Minibinder variants against a Rhizobium Rap1a domain protein

The target is a Rap1a immunity protein domain-containing protein from Rhizobium.

Target sequence: MGPVMAILLLVGAVPVQAQQSDIWRMSNQQLLEALKGDAAPEITNPELRRQISYERGAAYVAGVADATDGKTWCIEGGVLIHELTDRVFSHLQTLAPEALPQNAAISVSAALSKSFPCKEK

Starting binder sequence: GAEELEKEIRELYRSLRANGGNKAILKQVEKKADELIEKVAKSELSEGVKKAYRDFLREIRKRAAQLQKQ

A model of the two together, with the target as the first chain:
């Protein structure tokens, strides 16, 4: 049954990236790794790897922020993207282990609402 | 070579981060990102690395455009 084992090895050799790197949903763990600089292993240059990894996380945060701007969080002028990602990163570091597999968008929204609450009407 | 291309990409990202309040420079960042996307496409880098660099450059371009609106 060596040929069957070879088929299984080929299935096991299919890169996880082919199935999960194209998944547009991001877990809290994945966002945390991205913002830390750990999410672009295909890049050999260390500084570019960290930059690309961080920007993937920052782009995710920016997308959630843009979709919820003025609804669940409010800007008081002059806020840069790294100020958003810094608050999100700090929040992610407080999560219990069982929260890490969950969708990151909820955590991003919660972090932004806490740090940049909207005025009451 | 690949080393020169990677240096240009690194420098472009640094320029984006340093010049978030300068619309003229951000416009140049957009133009340079488009130029580097073409250079990546013509390079001899692996397809996985090309995709990573193109996606990064597209995000730089998008961020530069967003910052100009502020």
């Amino acid at each position: 049954m060596g040929p069957v084992m070879a088929i299984l090895l080929l299935v096991g050799a299919v890169p996880v990236q082919a199935q999960q790197s194209d998944i547009w949903r991001m877990s809290n763990q994945q966002l945390l790794e991205a913002l830390k600089g750990d999410a672009a292993p295909e890049i050999t240059n260390p500084e570019l790897r960290r930059q690309i990894s961080y920007e993937r996380g920052a782009a995710y945060v920016a997308g959630v922020a843009d979709a919820t701007d003025g609804k669940t969080w409010c800007i008081e002028g002059g806020v840069l993207i790294h100020e958003l990602t810094d608050r999100v990163f700090s929040h992610l570091q407080t999560l219990a282990p069982e929260a890490l597999p969950q969708n990151a968008a909820i955590s991003v929204s919660a972090a932004l609402s806490k740090s940049f609450p909207c005025k009451e009407k | 070579g690949a080393e020169e291309l990677e240096k240009e990409i690194r420098e472009l990202y640094r320029s984006l981060r340093a010049n978030g309040g300068n619309k003229a420079i951000l416009k140049q960042v957009e133009k340079k990102a488009d130029e580097l996307i073409e250079k990546v496409a013509k390079s001899e880098l692996s397809e996985g690395v090309k995709k990573a660099y193109r996606d990064f450059l597209r995000e730089i371009r998008k961020r530069a455009a967003q910052l100009q609106k502020q």

All structures and outcomes here come from computational prediction and scoring of the binding interface, not from measurement.

1. What does the replacement E59→L do in the binder's third helix? The mutant ranks better than the start and becomes the parent sequence. Binder E59 sits close to target E55, another negative charge, whereas leucine rests against that residue with no charge of its own. Relief of this repulsion is the likely benefit.

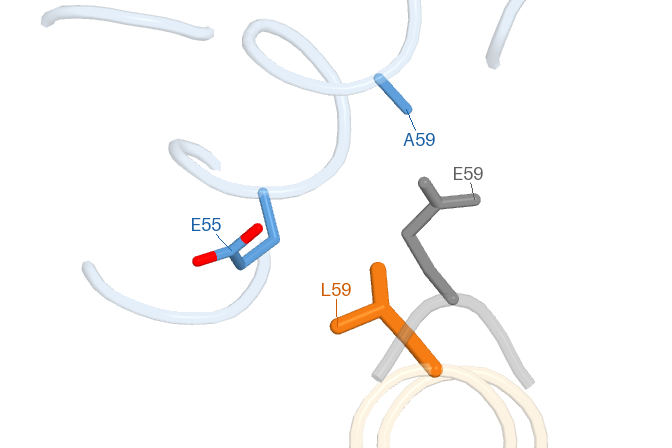
E59→L beside target E55 and A59, with the old side chain in gray, the new one in orange and target residues in blue. In every panel, a dashed line is a polar contact in that particular model; the text counts only contacts that most of the models share.

2. How does Y53→F, also in helix 3, compare? It scores below the parent sequence, so Y53 stays. Either ring lies against target I43, L48 and I52, and the mutant even adds contact between binder F56 and target L48. The tyrosine hydroxyl seems to matter, but the contacts do not show why.

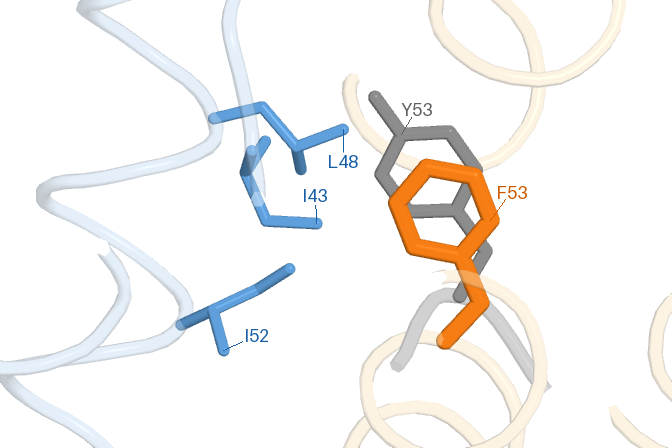
Y53→F with target I43, L48 and I52.

3. What happens when E6→D shortens an acidic side chain in helix 1? The ranking is about the same, and E6 is kept. Aspartate still touches target L48, while binder R10 and F56 pick up contact with target N45 and L48, respectively. Either acid appears to fit here.

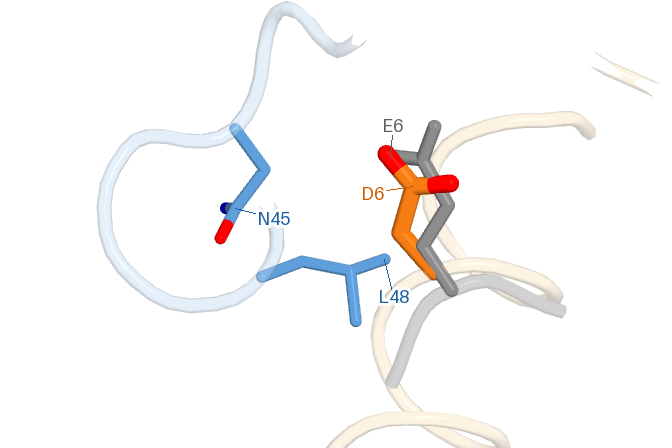
E6→D near target N45 and L48.

4. Does L59→V change anything in helix 3? By the score it is about level with the parent sequence, which keeps L59. Leucine leans on target E55, while the shorter valine hardly reaches it. This suggests that losing the negative charge at binder position 59 counts for more than the added packing.

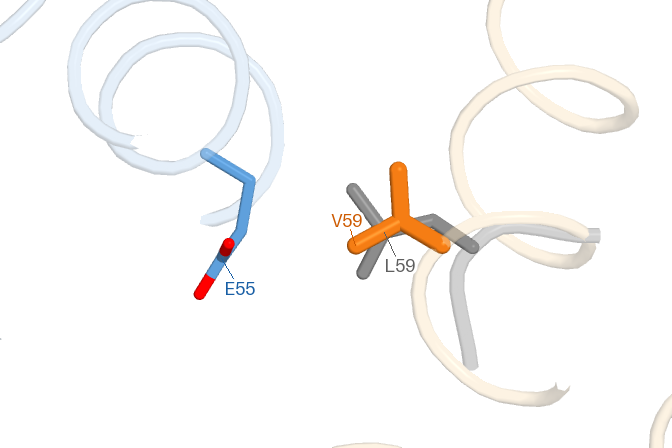
L59→V opposite target E55.

5. What is the effect of Y13→L in helix 1? Predicted affinity is essentially unchanged, and Y13 remains. Tyrosine lies against target Q51 and E55 and hydrogen-bonds to E55. Leucine keeps only the Q51 contact, while binder R17 gains a hydrogen bond to Q51. The bond to E55 may be dispensable, or the new one may compensate.

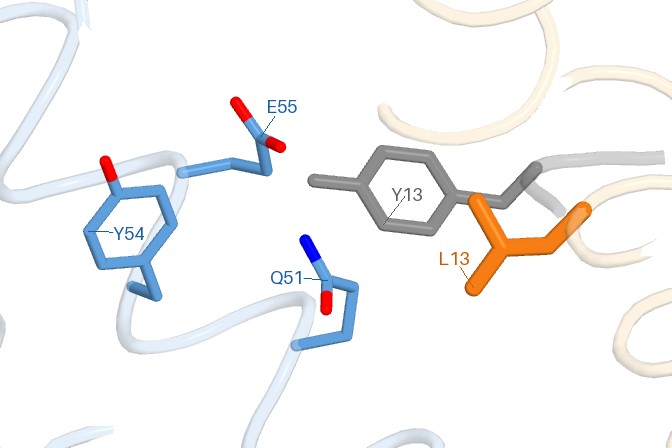
Y13→L with target Q51, Y54 and E55.

6. And Y13→T at the same position? This mutant ranks worse and is set aside. Threonine loses target E55 and only grazes target Q51. Since leucine is tolerated, the position probably needs a side chain long enough to lie against Q51.

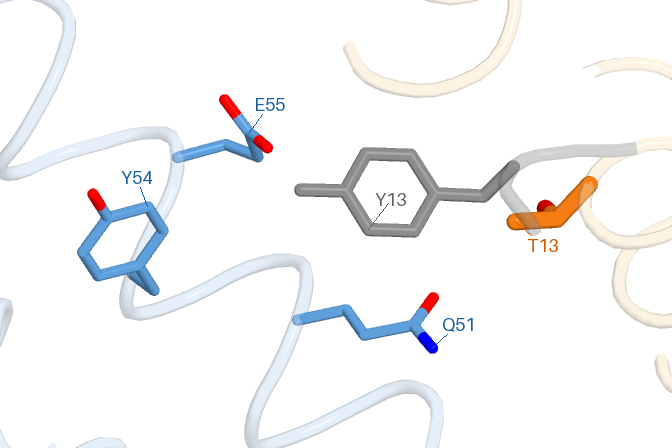
Y13→T facing target Q51, Y54 and E55.

7. How does R10→A fare in helix 1? It is superior by the score and joins L59 in the parent sequence. Alanine gives up arginine's salt bridge to target E47 but still touches E47 and L48. Binder E6 gains contact with target N45, and binder F56 with target L48. A small side chain may let the helices settle together, outweighing the lost charge pair.

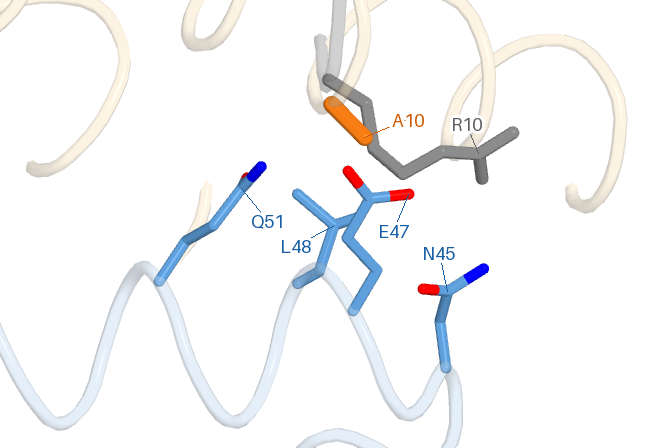
R10→A among target N45, E47, L48 and Q51.

8. What follows from E6→Y, a helical turn from the new alanine? The mutant is far less likely to bind, by the model, and is dropped. Glutamate touches target N45 and L48, but tyrosine keeps only N45. Binder A10 also loses target E47 and L48, though binder V49 gains target E42. The bulky ring plausibly props helix 1 away from the target.

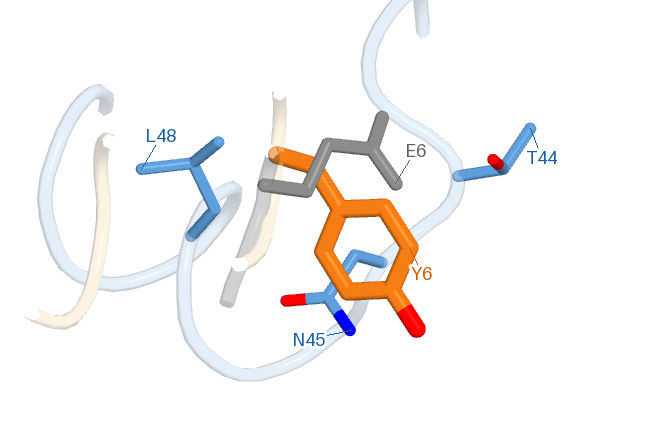
E6→Y near target T44, N45 and L48.

9. What about a smaller ring, with E6→H? It too ranks far worse than the parent sequence, so E6 stays. Histidine retains target N45, but binder positions 6 and 10 both lose target L48, while binder V49 again gains target E42. With aspartate tolerated earlier, ring bulk, loss of the negative charge or both could be responsible.

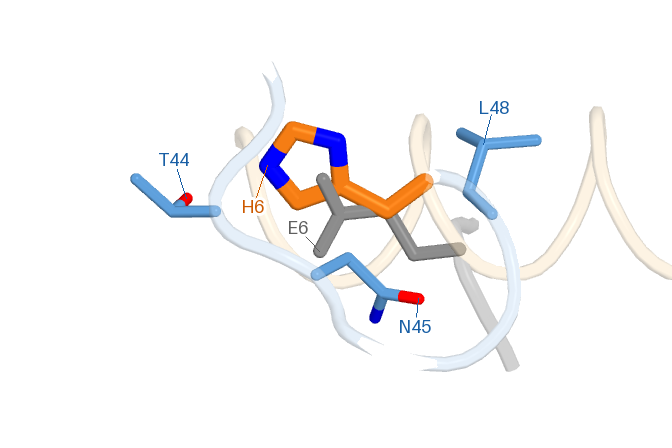
E6→H beside target T44, N45 and L48.

10. What does I9→W + R63→Y do across helices 1 and 3? Predicted affinity is far lower, and neither replacement is kept. In the parent sequence, I9 touches target L48 and R63 forms a salt bridge with target E55. The mutant docks differently, with W9 against target R56 and A59, and Y63 against target I43, L48 and I52. The large rings may not suit the original arrangement, but their effects cannot be separated.

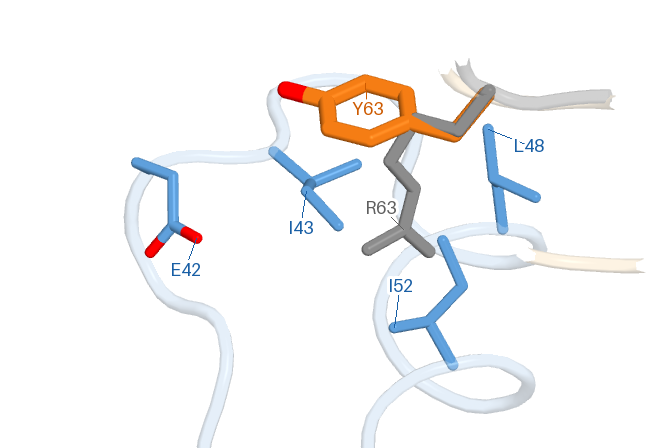
R63→Y with target E42, I43, L48 and I52, the old binder overlaid on the new pose.

11. How does V49→R + A52→Y in helix 3 turn out? It scores far below the parent sequence and is discarded. Binder V49 rests on target I43, whereas arginine only brushes target E42 and T44. Binder A52 makes just glancing contacts, while tyrosine lies against target E42 and hydrogen-bonds to it. Lost hydrophobic contact or added bulk may outweigh that bond, though neither replacement is tested alone.

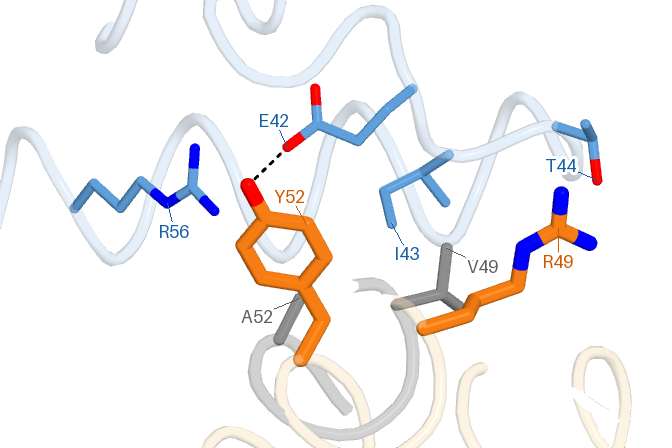
V49→R + A52→Y with target E42, I43, T44 and R56.

12. What comes of L16→Y + K51→I, in helices 1 and 3? The mutant ranks better, and both replacements enter the parent sequence. Neither position touches the target consistently, before or after, so the contacts leave the gain unexplained. An indirect effect on the binder's fold is possible, and neither change can be credited alone.

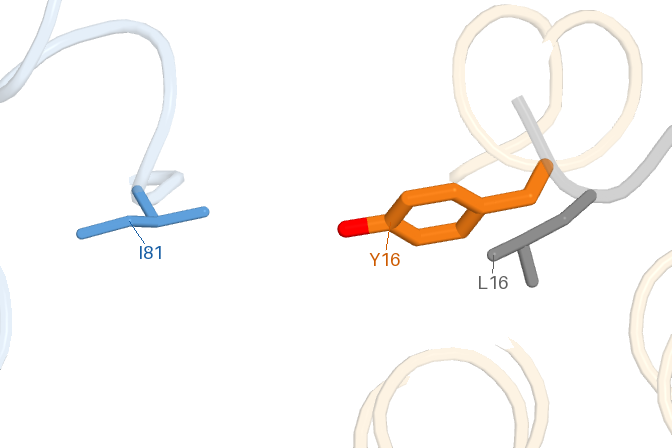
L16→Y shown with target I81.

13. Where does A10→L in helix 1 rank? It is inferior by the score, so A10 stays. Leucine still touches target E47 and L48, but the backbone hydrogen bond that A10 now makes to target Q51 disappears. Binder R14 loses its salt bridge to target E47 and binder R17 leaves target H82, although binder Y13 gains a hydrogen bond to Q51. As with arginine, a larger side chain seems to hinder a close fit.

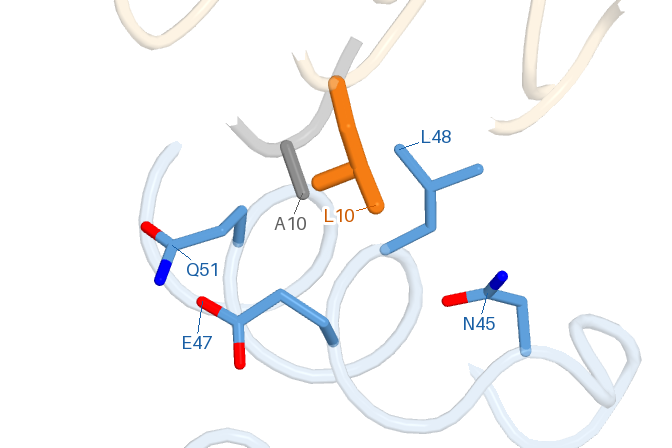
A10→L among target N45, E47, L48 and Q51.

14. What happens with I9→D + R14→K, both in helix 1? The mutant ranks far worse and is not kept. In the parent sequence, I9 touches target L48 and R14 pairs with target E47, but the mutant cannot be placed reliably, so its contacts are unknown. A charge beside hydrophobic L48 seems more disruptive than exchanging positive residues, though the pair does not establish this.

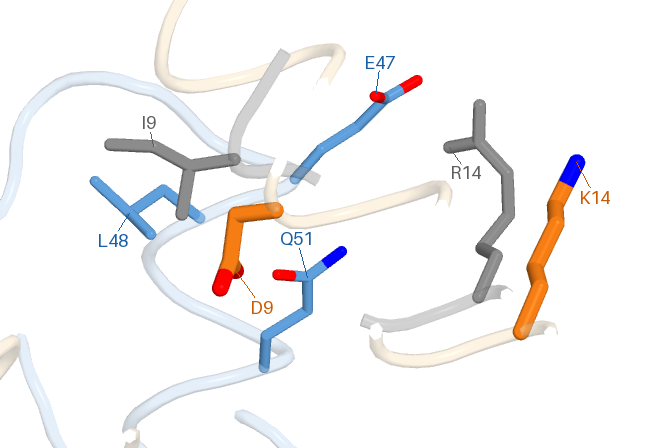
I9→D + R14→K with target E47, L48 and Q51.

15. How does E6→Y behave now that the parent sequence carries Y16 and I51? Predicted affinity is again far lower, and E6 is retained. Tyrosine keeps target N45 but loses L48, and binder A10 loses target E47 and L48 along with its backbone hydrogen bond to target Q51. The repeat supports the idea that a ring here unseats this part of helix 1.

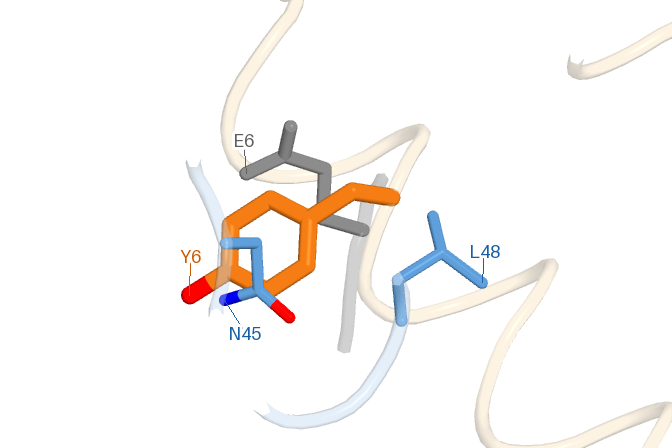
E6→Y next to target N45 and L48.

16. What does Y13→S do in helix 1? The mutant is less likely to bind, by the model, so Y13 stays. Serine hydrogen-bonds to target Q51 but lacks tyrosine's packing and its bond to target E55. Binder A10 loses its hold on target E47 and Q51, binder R17 trades target H82 for a salt bridge to E47, and binder V49 gains target E42. As with threonine, a small polar residue seems a poor substitute for bulk.

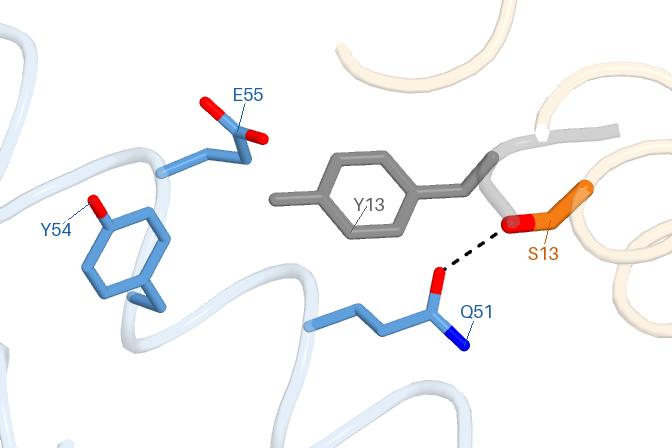
Y13→S with target Q51, Y54 and E55.

17. How does R14→A + V49→S, in helices 1 and 3, compare? It scores below the parent sequence, which stands unchanged. Alanine loses the salt bridge to target E47 and makes no lasting contact, while serine leaves target I43 and only skims target E42. Either loss, or both, could account for the drop.

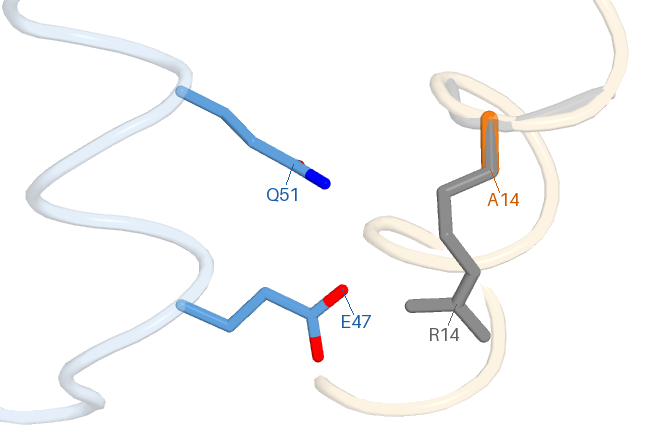
R14→A near target E47 and Q51.

The best design overall carries R10→A + L16→Y + K51→I + E59→L. It ranks far better than the start, and its interface is predicted with confidence.

Final binder sequence: GAEELEKEIAELYRSYRANGGNKAILKQVEKKADELIEKVAKSELSEGVKIAYRDFLRLIRKRAAQLQKQ

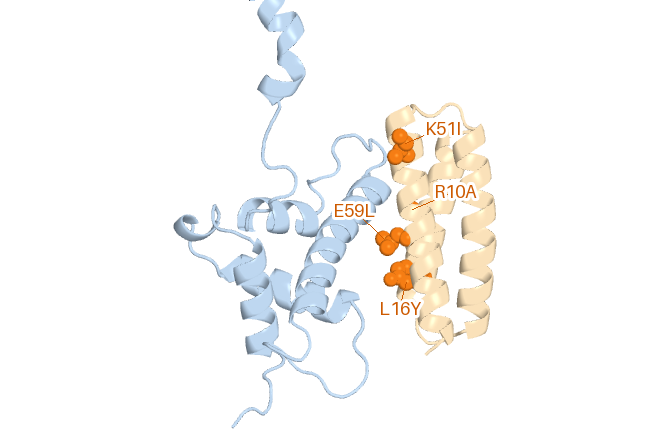
The final complex, with the target in pale blue, the binder in pale orange and side chains that differ from the start as orange spheres.

What does this target want from a binder? The predictions favor hydrophobic cover for target I43, L48 and I52, supplied by binder I9, V49, Y53 and F56, with tyrosine preferred to phenylalanine at 53. Along binder helix 1, they favor an acidic residue at 6, a small one at 10, and one large enough at 13 to lie against target Q51. Near target E55, they prefer an uncharged leucine or valine at binder position 59. The best design also keeps salt bridges from binder R14 and R63 to target E47 and E55, with binder R17 and R63 touching target H82 and I81, respectively. Binder Y16 and I51 are favored as a pair despite lacking steady target contact.

The predictions disfavor a negative charge at binder position 59, rings at 6, larger side chains at 10 and small polar residues at 13. They also count against the paired changes that remove binder I9 or V49, although the share of each replacement remains unresolved.